# Nanobody mutations at a charged site on a MerR-family regulator

The site on this MerR-family DNA-binding transcriptional regulator from Bacillales mixes arginine and lysine with tyrosines, aliphatic side chains and exposed backbone. A binder must accommodate charges that are costly to take out of water while also covering the nonpolar surface between them. All structures and binding effects described here were computed, and however plausible, none was measured.

Target sequence: MESIYSIAEISQKTNLSYDTIRYYGKLGLLPPTKLNDHGRREYGTIHLERLTFISHLKRTGMPLKEIETYMSLATTKQYVNCYRVLCAHKLNIEMQLKEIQASLDVVNYKIDHFYQLMEQLNLGGE

Starting nanobody sequence: QVQLQESGGGLVQPGGSLRLSCAASGLTYGLQDMSWYRQAPGKERELVATTFDFDDGIQYADSVKGRFTISRDNAKNTVSLQMNSLKPEDTAVYYCNLDTIDDDYDIEYWGQGTQVTVSS

Predicted complex (target, then binder):
């Protein structure tokens, strides 16, 4: 059974604005959509999966132009090149994880030593 | 109801210019995403240019970039396509397209098409 979504439903499921979804469609990042008998665009599971994938790539720092290139490679079945793009981006994500962990360590240190740090900042020095 | 009316097509020599216009009526939310598509005989319809409602976004097909200019007039609900340096391969039926939101749905509207013929 294939799921059919309106733009409102796919927007809710992907947390993308209508404008963003329509923009990605015009850029050719989505599979073709179908129109129903009333001219309303119908999105499917493949569109949900594609938009979710794009969202993850964007959130982890892949520029939209690079995403366009990746989709073009996939469309022309250049799977070895697709694989190389993903491997390179994985390394970037791993670097981001290390940076986020370092930031969390700083926050934990400040929480664990909150009152000592307040004294160093002279917050009680009236 | 939303209706799109195209105008400005015709016969022109290579290197010449034409200006297409598309007037939209019956809009609930004003102009949103307006596009020009074209279809040459025996070929699939292809996107030529889009003007988006946000941030004055404009997109062109690579084959027309630098030669064609899309513009919109929200007060008149019109979109235009200025076509310069026309080539025989630009010969096609040009269609106006409106991609708009009606509550929870995105809806496409199409004009009837206008013929552009570039030949010596």
């Amino acid at each position: 059974m294939e799921s059919i979504y309106s733009i409102a439903e796919i927007s809710q499921k992907t947390n993308l604005s209508y404008d963003t979804i329509r923009y990605y469609g015009k850029l050719g990042l989505l599979p073709p959509t179908k129109l129903n008998d009333h001219g309303r665009r119908e999105y499917g599971t493949i569109h949900l999966e594609r938009l979710t994938f794009i969202s993850h790539l964007k959130r982890t720092g892949m520029p939209l132009k690079e995403i366009e290139t990746y989709m073009s490679l996939a469309t022309t079945k250049q799977y070895v090149n697709c694989y190389r793009v993903l491997c390179a981006h994985k390394l970037n994500i791993e670097m981001q994880l290390k940076e986020i962990q370092a930031s969390l360590d700083v926050v934990n240190y400040k929480i664990d030593h909150f009152y000592q740090l307040m004294e160093q900042l002279n917050l009680g020095g009236e | 109801q939303v209706q799109l009316q195209e105008s400005g097509g015709g016969l022109v020599q290579p290197g010449g210019s034409l200006r297409l216009s598309c007037a939209a009526s019956g809009l609930t939310y004003g102009l949103q995403d307006m596009s020009w598509y074209r279809q040459a005989p025996g070929k699939e319809r292809e996107l030529v240019a889009t003007t988006f409602d946000f941030d004055d976004g404009i997109q062109y097909a690579d084959s027309v970039k630098g030669r064609f200019t899309i513009s919109r007039d929200n007060a008149k609900n019109t979109v235009s396509l200025q076509m310069n340096s026309l080539k025989p391969e630009d010969t096609a039926v040009y269609y106006c397209n409106l991609d708009t939101i009606d509550d929870d749905y995105d809806i496409e509207y199409w004009g009837q098409g206008t013929q552009v013929t570039v030949s010596s």

Residues are numbered sequentially along each chain, without an antibody numbering scheme. Each design was made from the running best, initially the starting nanobody.

## The helical face and the strand edge

The first design carried F52→T in the binder's CDR2, where the phenyl ring lay against target Y23 and K26. Against the running best, this mutation was predicted to leave a poorer binder. The complex could not be modelled reliably, perhaps because threonine is too small to cover the same surface.

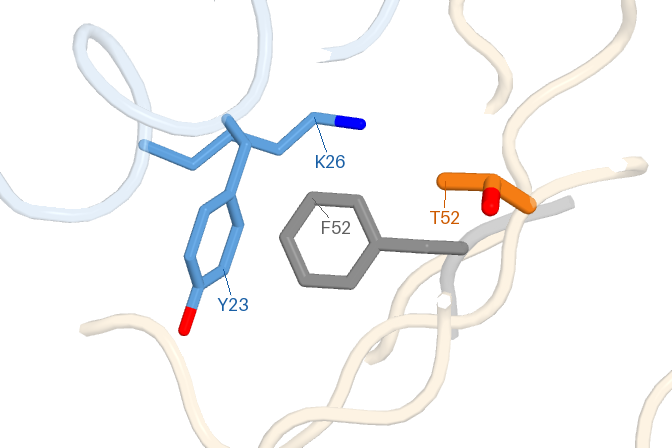
F52→T is shown with target Y23 and K26, with the old side chain gray, the new one orange and target residues blue. These views use one predicted model apiece and draw its polar contacts as dashes; some don't hold up in repeat predictions, and the text doesn't count them.

I107→T replaced a CDR3 residue that rested on target R40. The variant's predicted grip was tighter than before, and it became the running best. T107 hydrogen-bonded to the backbone of target G39, although binder I101 lost contact with target I7. A small polar side chain may suit this exposed strand edge.

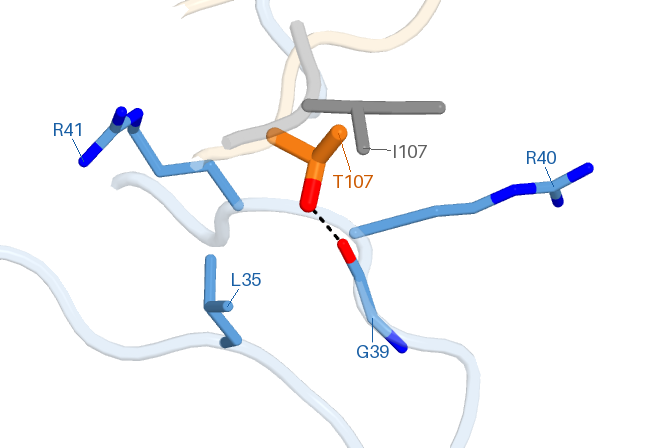
I107→T is shown with target L35, G39, R40 and R41.

The next design paired F52→Y, at the ring against target Y23 and K26, with E108→W, at a glutamate that touched target L35 and formed a salt bridge with R41. The model expected binding to hold, and the running best was retained. Y52 kept only the K26 contact, while W108 kept L35 and traded the salt bridge for a backbone hydrogen bond with target G39. Around K26, salt bridges from binder D33 and D53 replaced hydrogen bonds from S35 and Y37. Gains and losses may have cancelled.

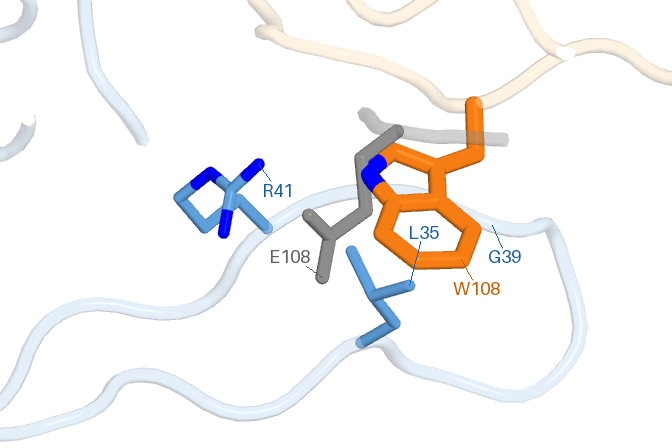
E108→W is shown with target L35, G39 and R41.

## CDR2 and the CDR3 contacts around target R41

Q59→N was combined with D106→T. Binder Q59 touched target L27, while D106 touched I7, hydrogen-bonded to Y43 and held R41 through both its backbone and a salt bridge. The pair was predicted to weaken binding. N59 added a hydrogen bond to the backbone of target K26, but T106 kept only the I7 contact and the backbone bond. Losing the carboxylate plausibly outweighed the gain.

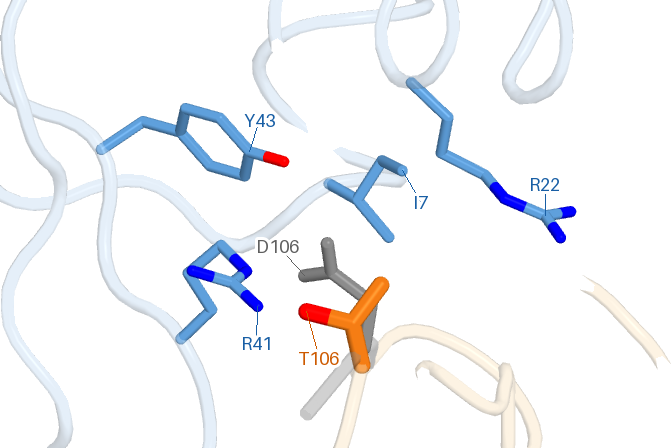
D106→T is shown with target I7, R22, R41 and Y43.

F54→N and D104→W altered a binder ring lying on target D19 and Y23 and an aspartate whose backbone bonded to target S6 and A8. This variant's modelled grip was looser. N54 hydrogen-bonded to D19 but left Y23, and W104 kept the backbone bonds without adding side-chain packing. Binder Y37 and F52 also lost target K26, so reduced coverage of the helical face may have contributed.

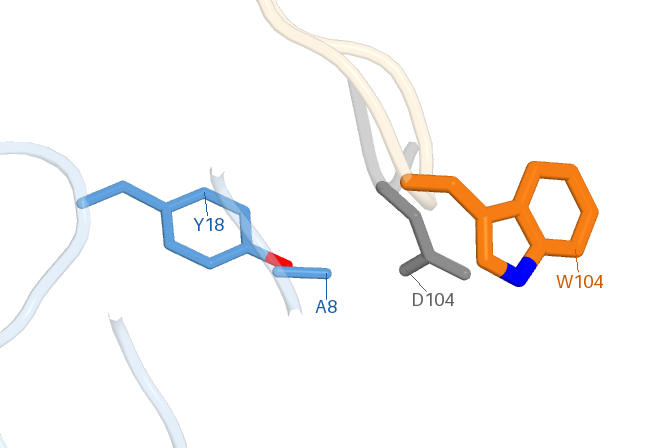
D104→W is shown with target A8 and Y18.

Y105→D and E108→L removed a binder tyrosine that lay against target S6 and R40 and the glutamate beside target L35 and R41. The model expected binding to fall sharply. No dependable structure emerged, leaving the cause unresolved.

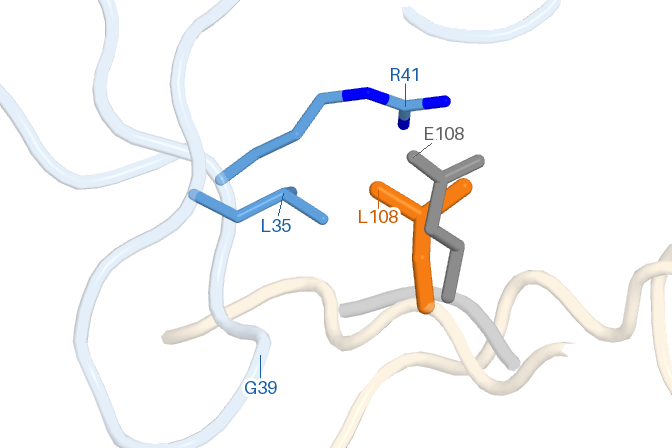
E108→L is shown with target L35, G39 and R41.

T50→W enlarged a CDR2 residue that touched target K26. Against the running best, it was predicted to give a poorer binder. W50 reached target Y23 as well, but binder F54 lost Y23 and Q59 lost target L27. The indole appears to have displaced its neighbors' contacts.

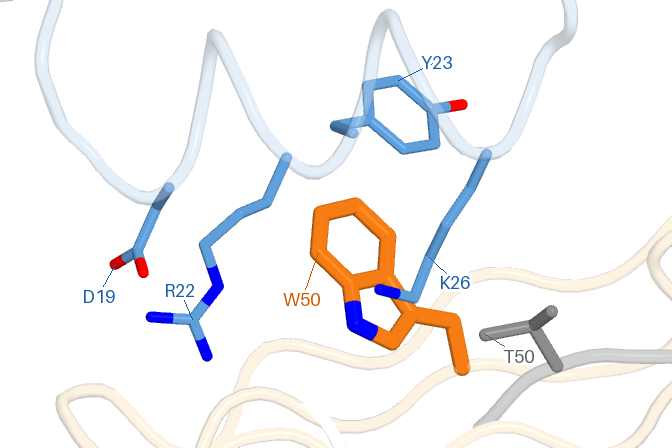
T50→W is shown with target D19, R22, Y23 and K26.

## CDR3 along the target strand

D106→Y and T107→Y replaced the binder's carboxylate partner for target R41 and Y43 and its hydrogen bond to G39. The predicted grip was looser than before. Y106 reached target R22 and Y107 hydrogen-bonded to R40, but the R41 salt bridge and the bonds to Y43 and G39 disappeared. Aromatic packing apparently did not repay those polar interactions.

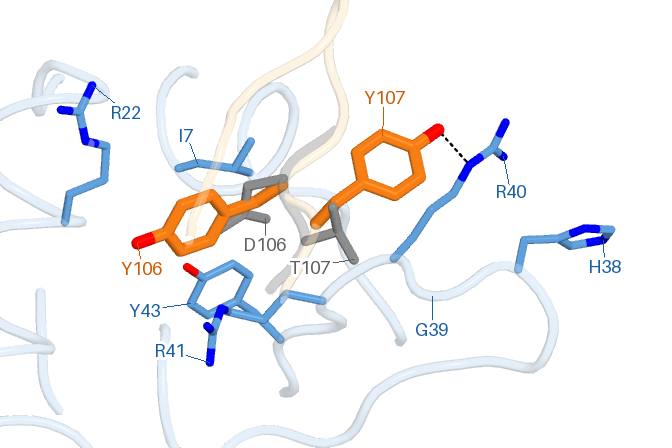
D106→Y and T107→Y are shown with target I7, R22, H38, G39, R40, R41 and Y43.

Y105→M and T107→V changed the binder ring against target S6 and R40 and the threonine bonded to G39. Binding was expected to fall steeply. The binder could not be placed with confidence. Valine lacks threonine's hydroxyl, but that loss could not be separated from the effect of methionine.

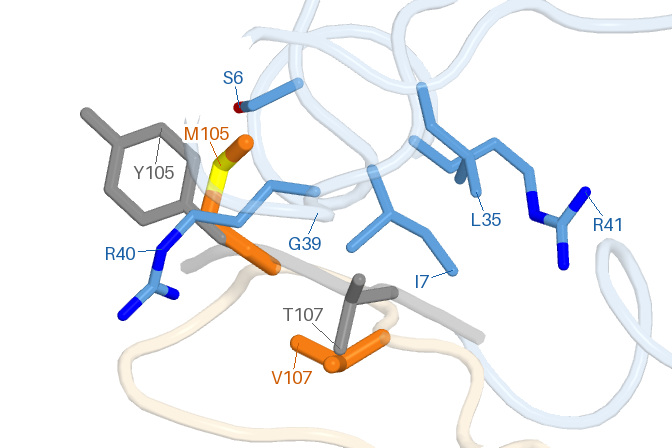
Y105→M and T107→V are shown with target S6, I7, L35, G39, R40 and R41.

D106→E and E108→I altered binder acids that both formed salt bridges with target R41. The pair was predicted to make a better binder and was carried forward. E106 kept the bonds to R41 and Y43 and also reached target R22, while I108 lay against L35 and R41 and made a backbone bond with G39. Binder D99 gained a salt bridge with R22 and I101 regained target I7, although S35 and Y37 released K26. The longer acid and the nonpolar side chain may both have fitted better, but neither was tested alone.

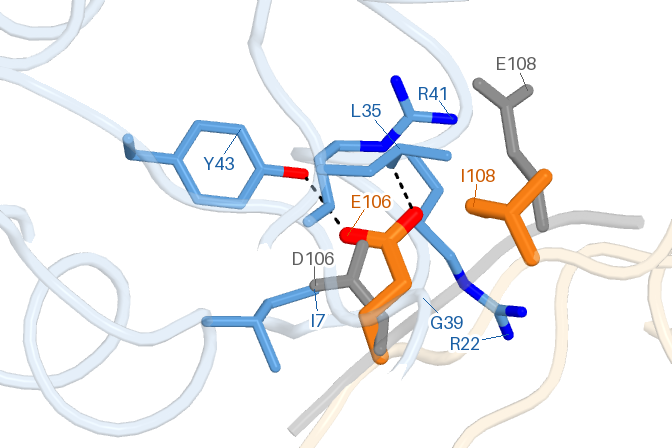
D106→E and E108→I are shown with target I7, R22, L35, G39, R41 and Y43.

F52→L and I108→S shrank the binder side chains covering target Y23 and K26, and L35 and R41, respectively. The variant's computed grip was far looser. Its placement was uncertain, though lost packing at either patch could explain the result.

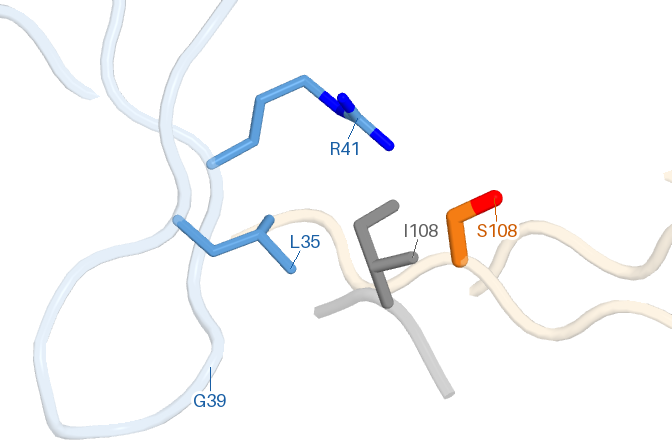
I108→S is shown with target L35, G39 and R41.

## The surroundings of target R22 and Y18

Q32→D changed a CDR1 residue that only grazed target R22, and the accompanying Y105→Q changed the ring against target S6 and R40. The model expected binding to rise, and this design became the running best. D32 formed a salt bridge with R22, while Q105 kept only the R40 contact. The new charge pair is a likely contributor, though it was not isolated.

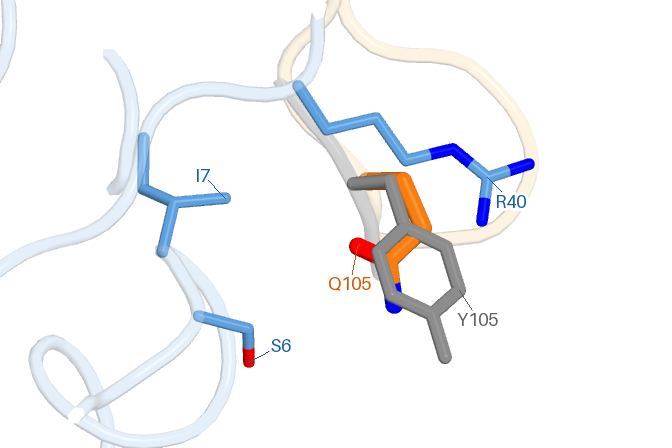
Y105→Q is shown with target S6, I7 and R40.

F52→S was paired with D99→T. Binder F52 covered target Y23 and K26, and D99 formed salt bridges with R22, K26 and R41. The design was predicted to be a much poorer binder. It yielded no trustworthy complex, and the loss of either the ring or the central charge could have been responsible.

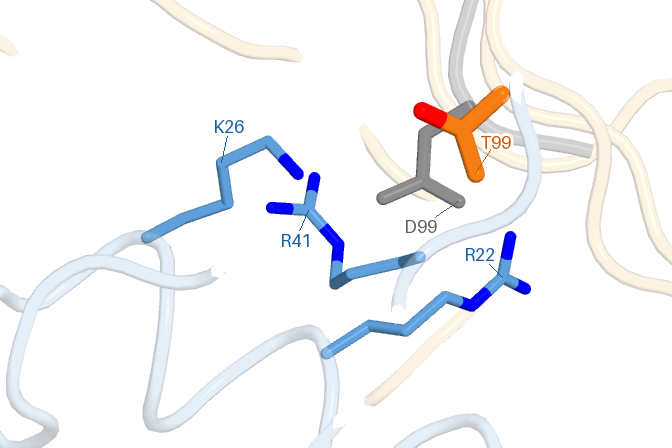
D99→T is shown with target R22, K26 and R41, with the variant laid onto the earlier design's pose.

D32→Q and I101→D changed a binder acid paired with target R22 and an isoleucine nestled among target I7, Y18 and R22. The predicted grip was far looser than before. D101 formed a salt bridge with R22 but lost I7 and sat near target D19, while binder Q32 and D99 no longer bonded to R22. Charge repulsion and lost nonpolar packing probably added to the cost of those broken bonds.

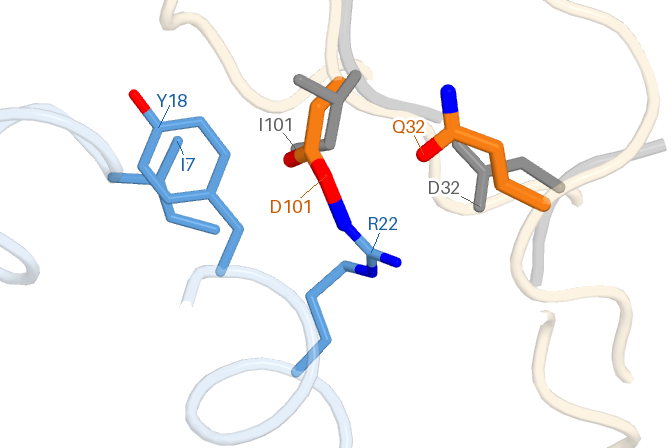
I101→D and D32→Q are shown with target I7, Y18 and R22.

E106→W alone replaced the binder glutamate that bonded to target R41 and Y43 and touched I7 and R22. The model expected binding to fall sharply. It found no reliable arrangement, consistent with a need for a carboxylate here, although tryptophan's bulk may also have mattered.

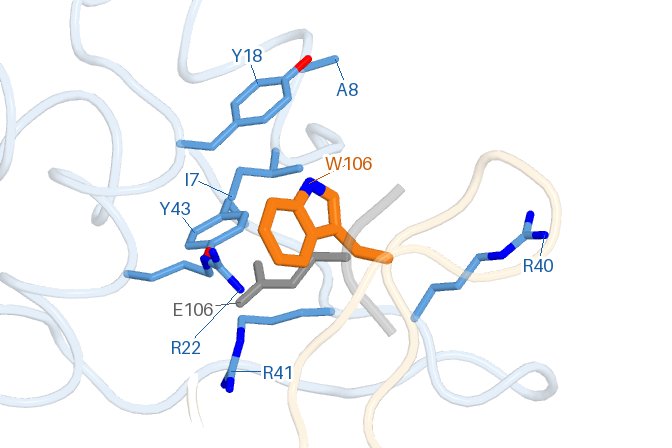
E106→W is shown with target I7, A8, Y18, R22, R40, R41 and Y43, with the variant laid onto the earlier design's pose.

D32→N and D104→G removed binder acids that paired with target R22 and hydrogen-bonded to Y18, respectively. The predicted result was a much poorer binder. N32 made no lasting contact, G104 exchanged Y18 for a backbone bond with target A8, and binder Q59 lost target L27. The missing side-chain bonds, and perhaps glycine's flexibility, could account for the decline.

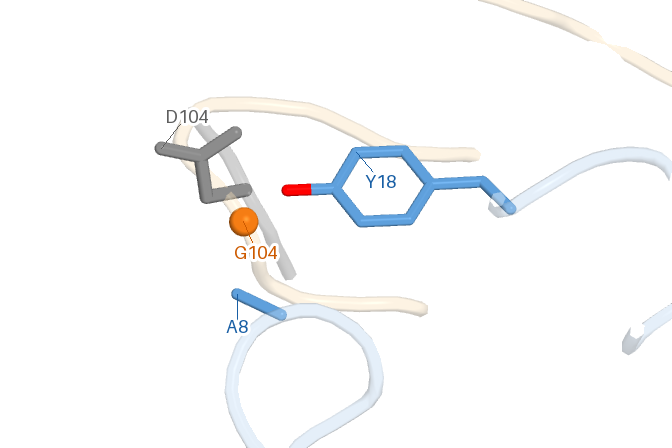
D104→G is shown with target A8 and Y18.

## The complete interface

The best design carried Q32→D, Y105→Q, D106→E, I107→T and E108→I. It was predicted to bind far better than the starting nanobody, with a confidently modelled interface.

Final nanobody sequence: QVQLQESGGGLVQPGGSLRLSCAASGLTYGLDDMSWYRQAPGKERELVATTFDFDDGIQYADSVKGRFTISRDNAKNTVSLQMNSLKPEDTAVYYCNLDTIDDDQETIYWGQGTQVTVSS

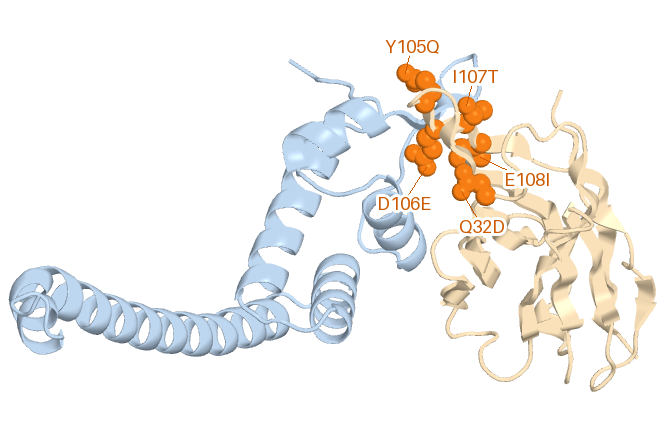
The final complex is shown with the target pale blue, the binder pale orange and side chains that differ from the start as orange spheres.

The predictions favored carboxylates facing the target's basic residues: binder D32 and D33 at R22, D99 among R22, K26 and R41, and E106 at R41 and Y43. They also favored an aromatic ring at binder position 52 over the target's helical face, I101 against target I7 and Y18, and a sizeable nonpolar residue such as isoleucine at 108 against target L35. Polar residues suited binder positions 104, 105 and 107, with D104 bonding to target Y18, although T107 kept no steady contact in the final model.

The predictions argued against a nonaromatic residue at binder position 52, tryptophan at 50, an acid at 101 near target D19, and loss of the charge at 32, 99 or 106. Only the preferences at 50, 52, 106 and 107 had support from single mutations, so the others are less certain.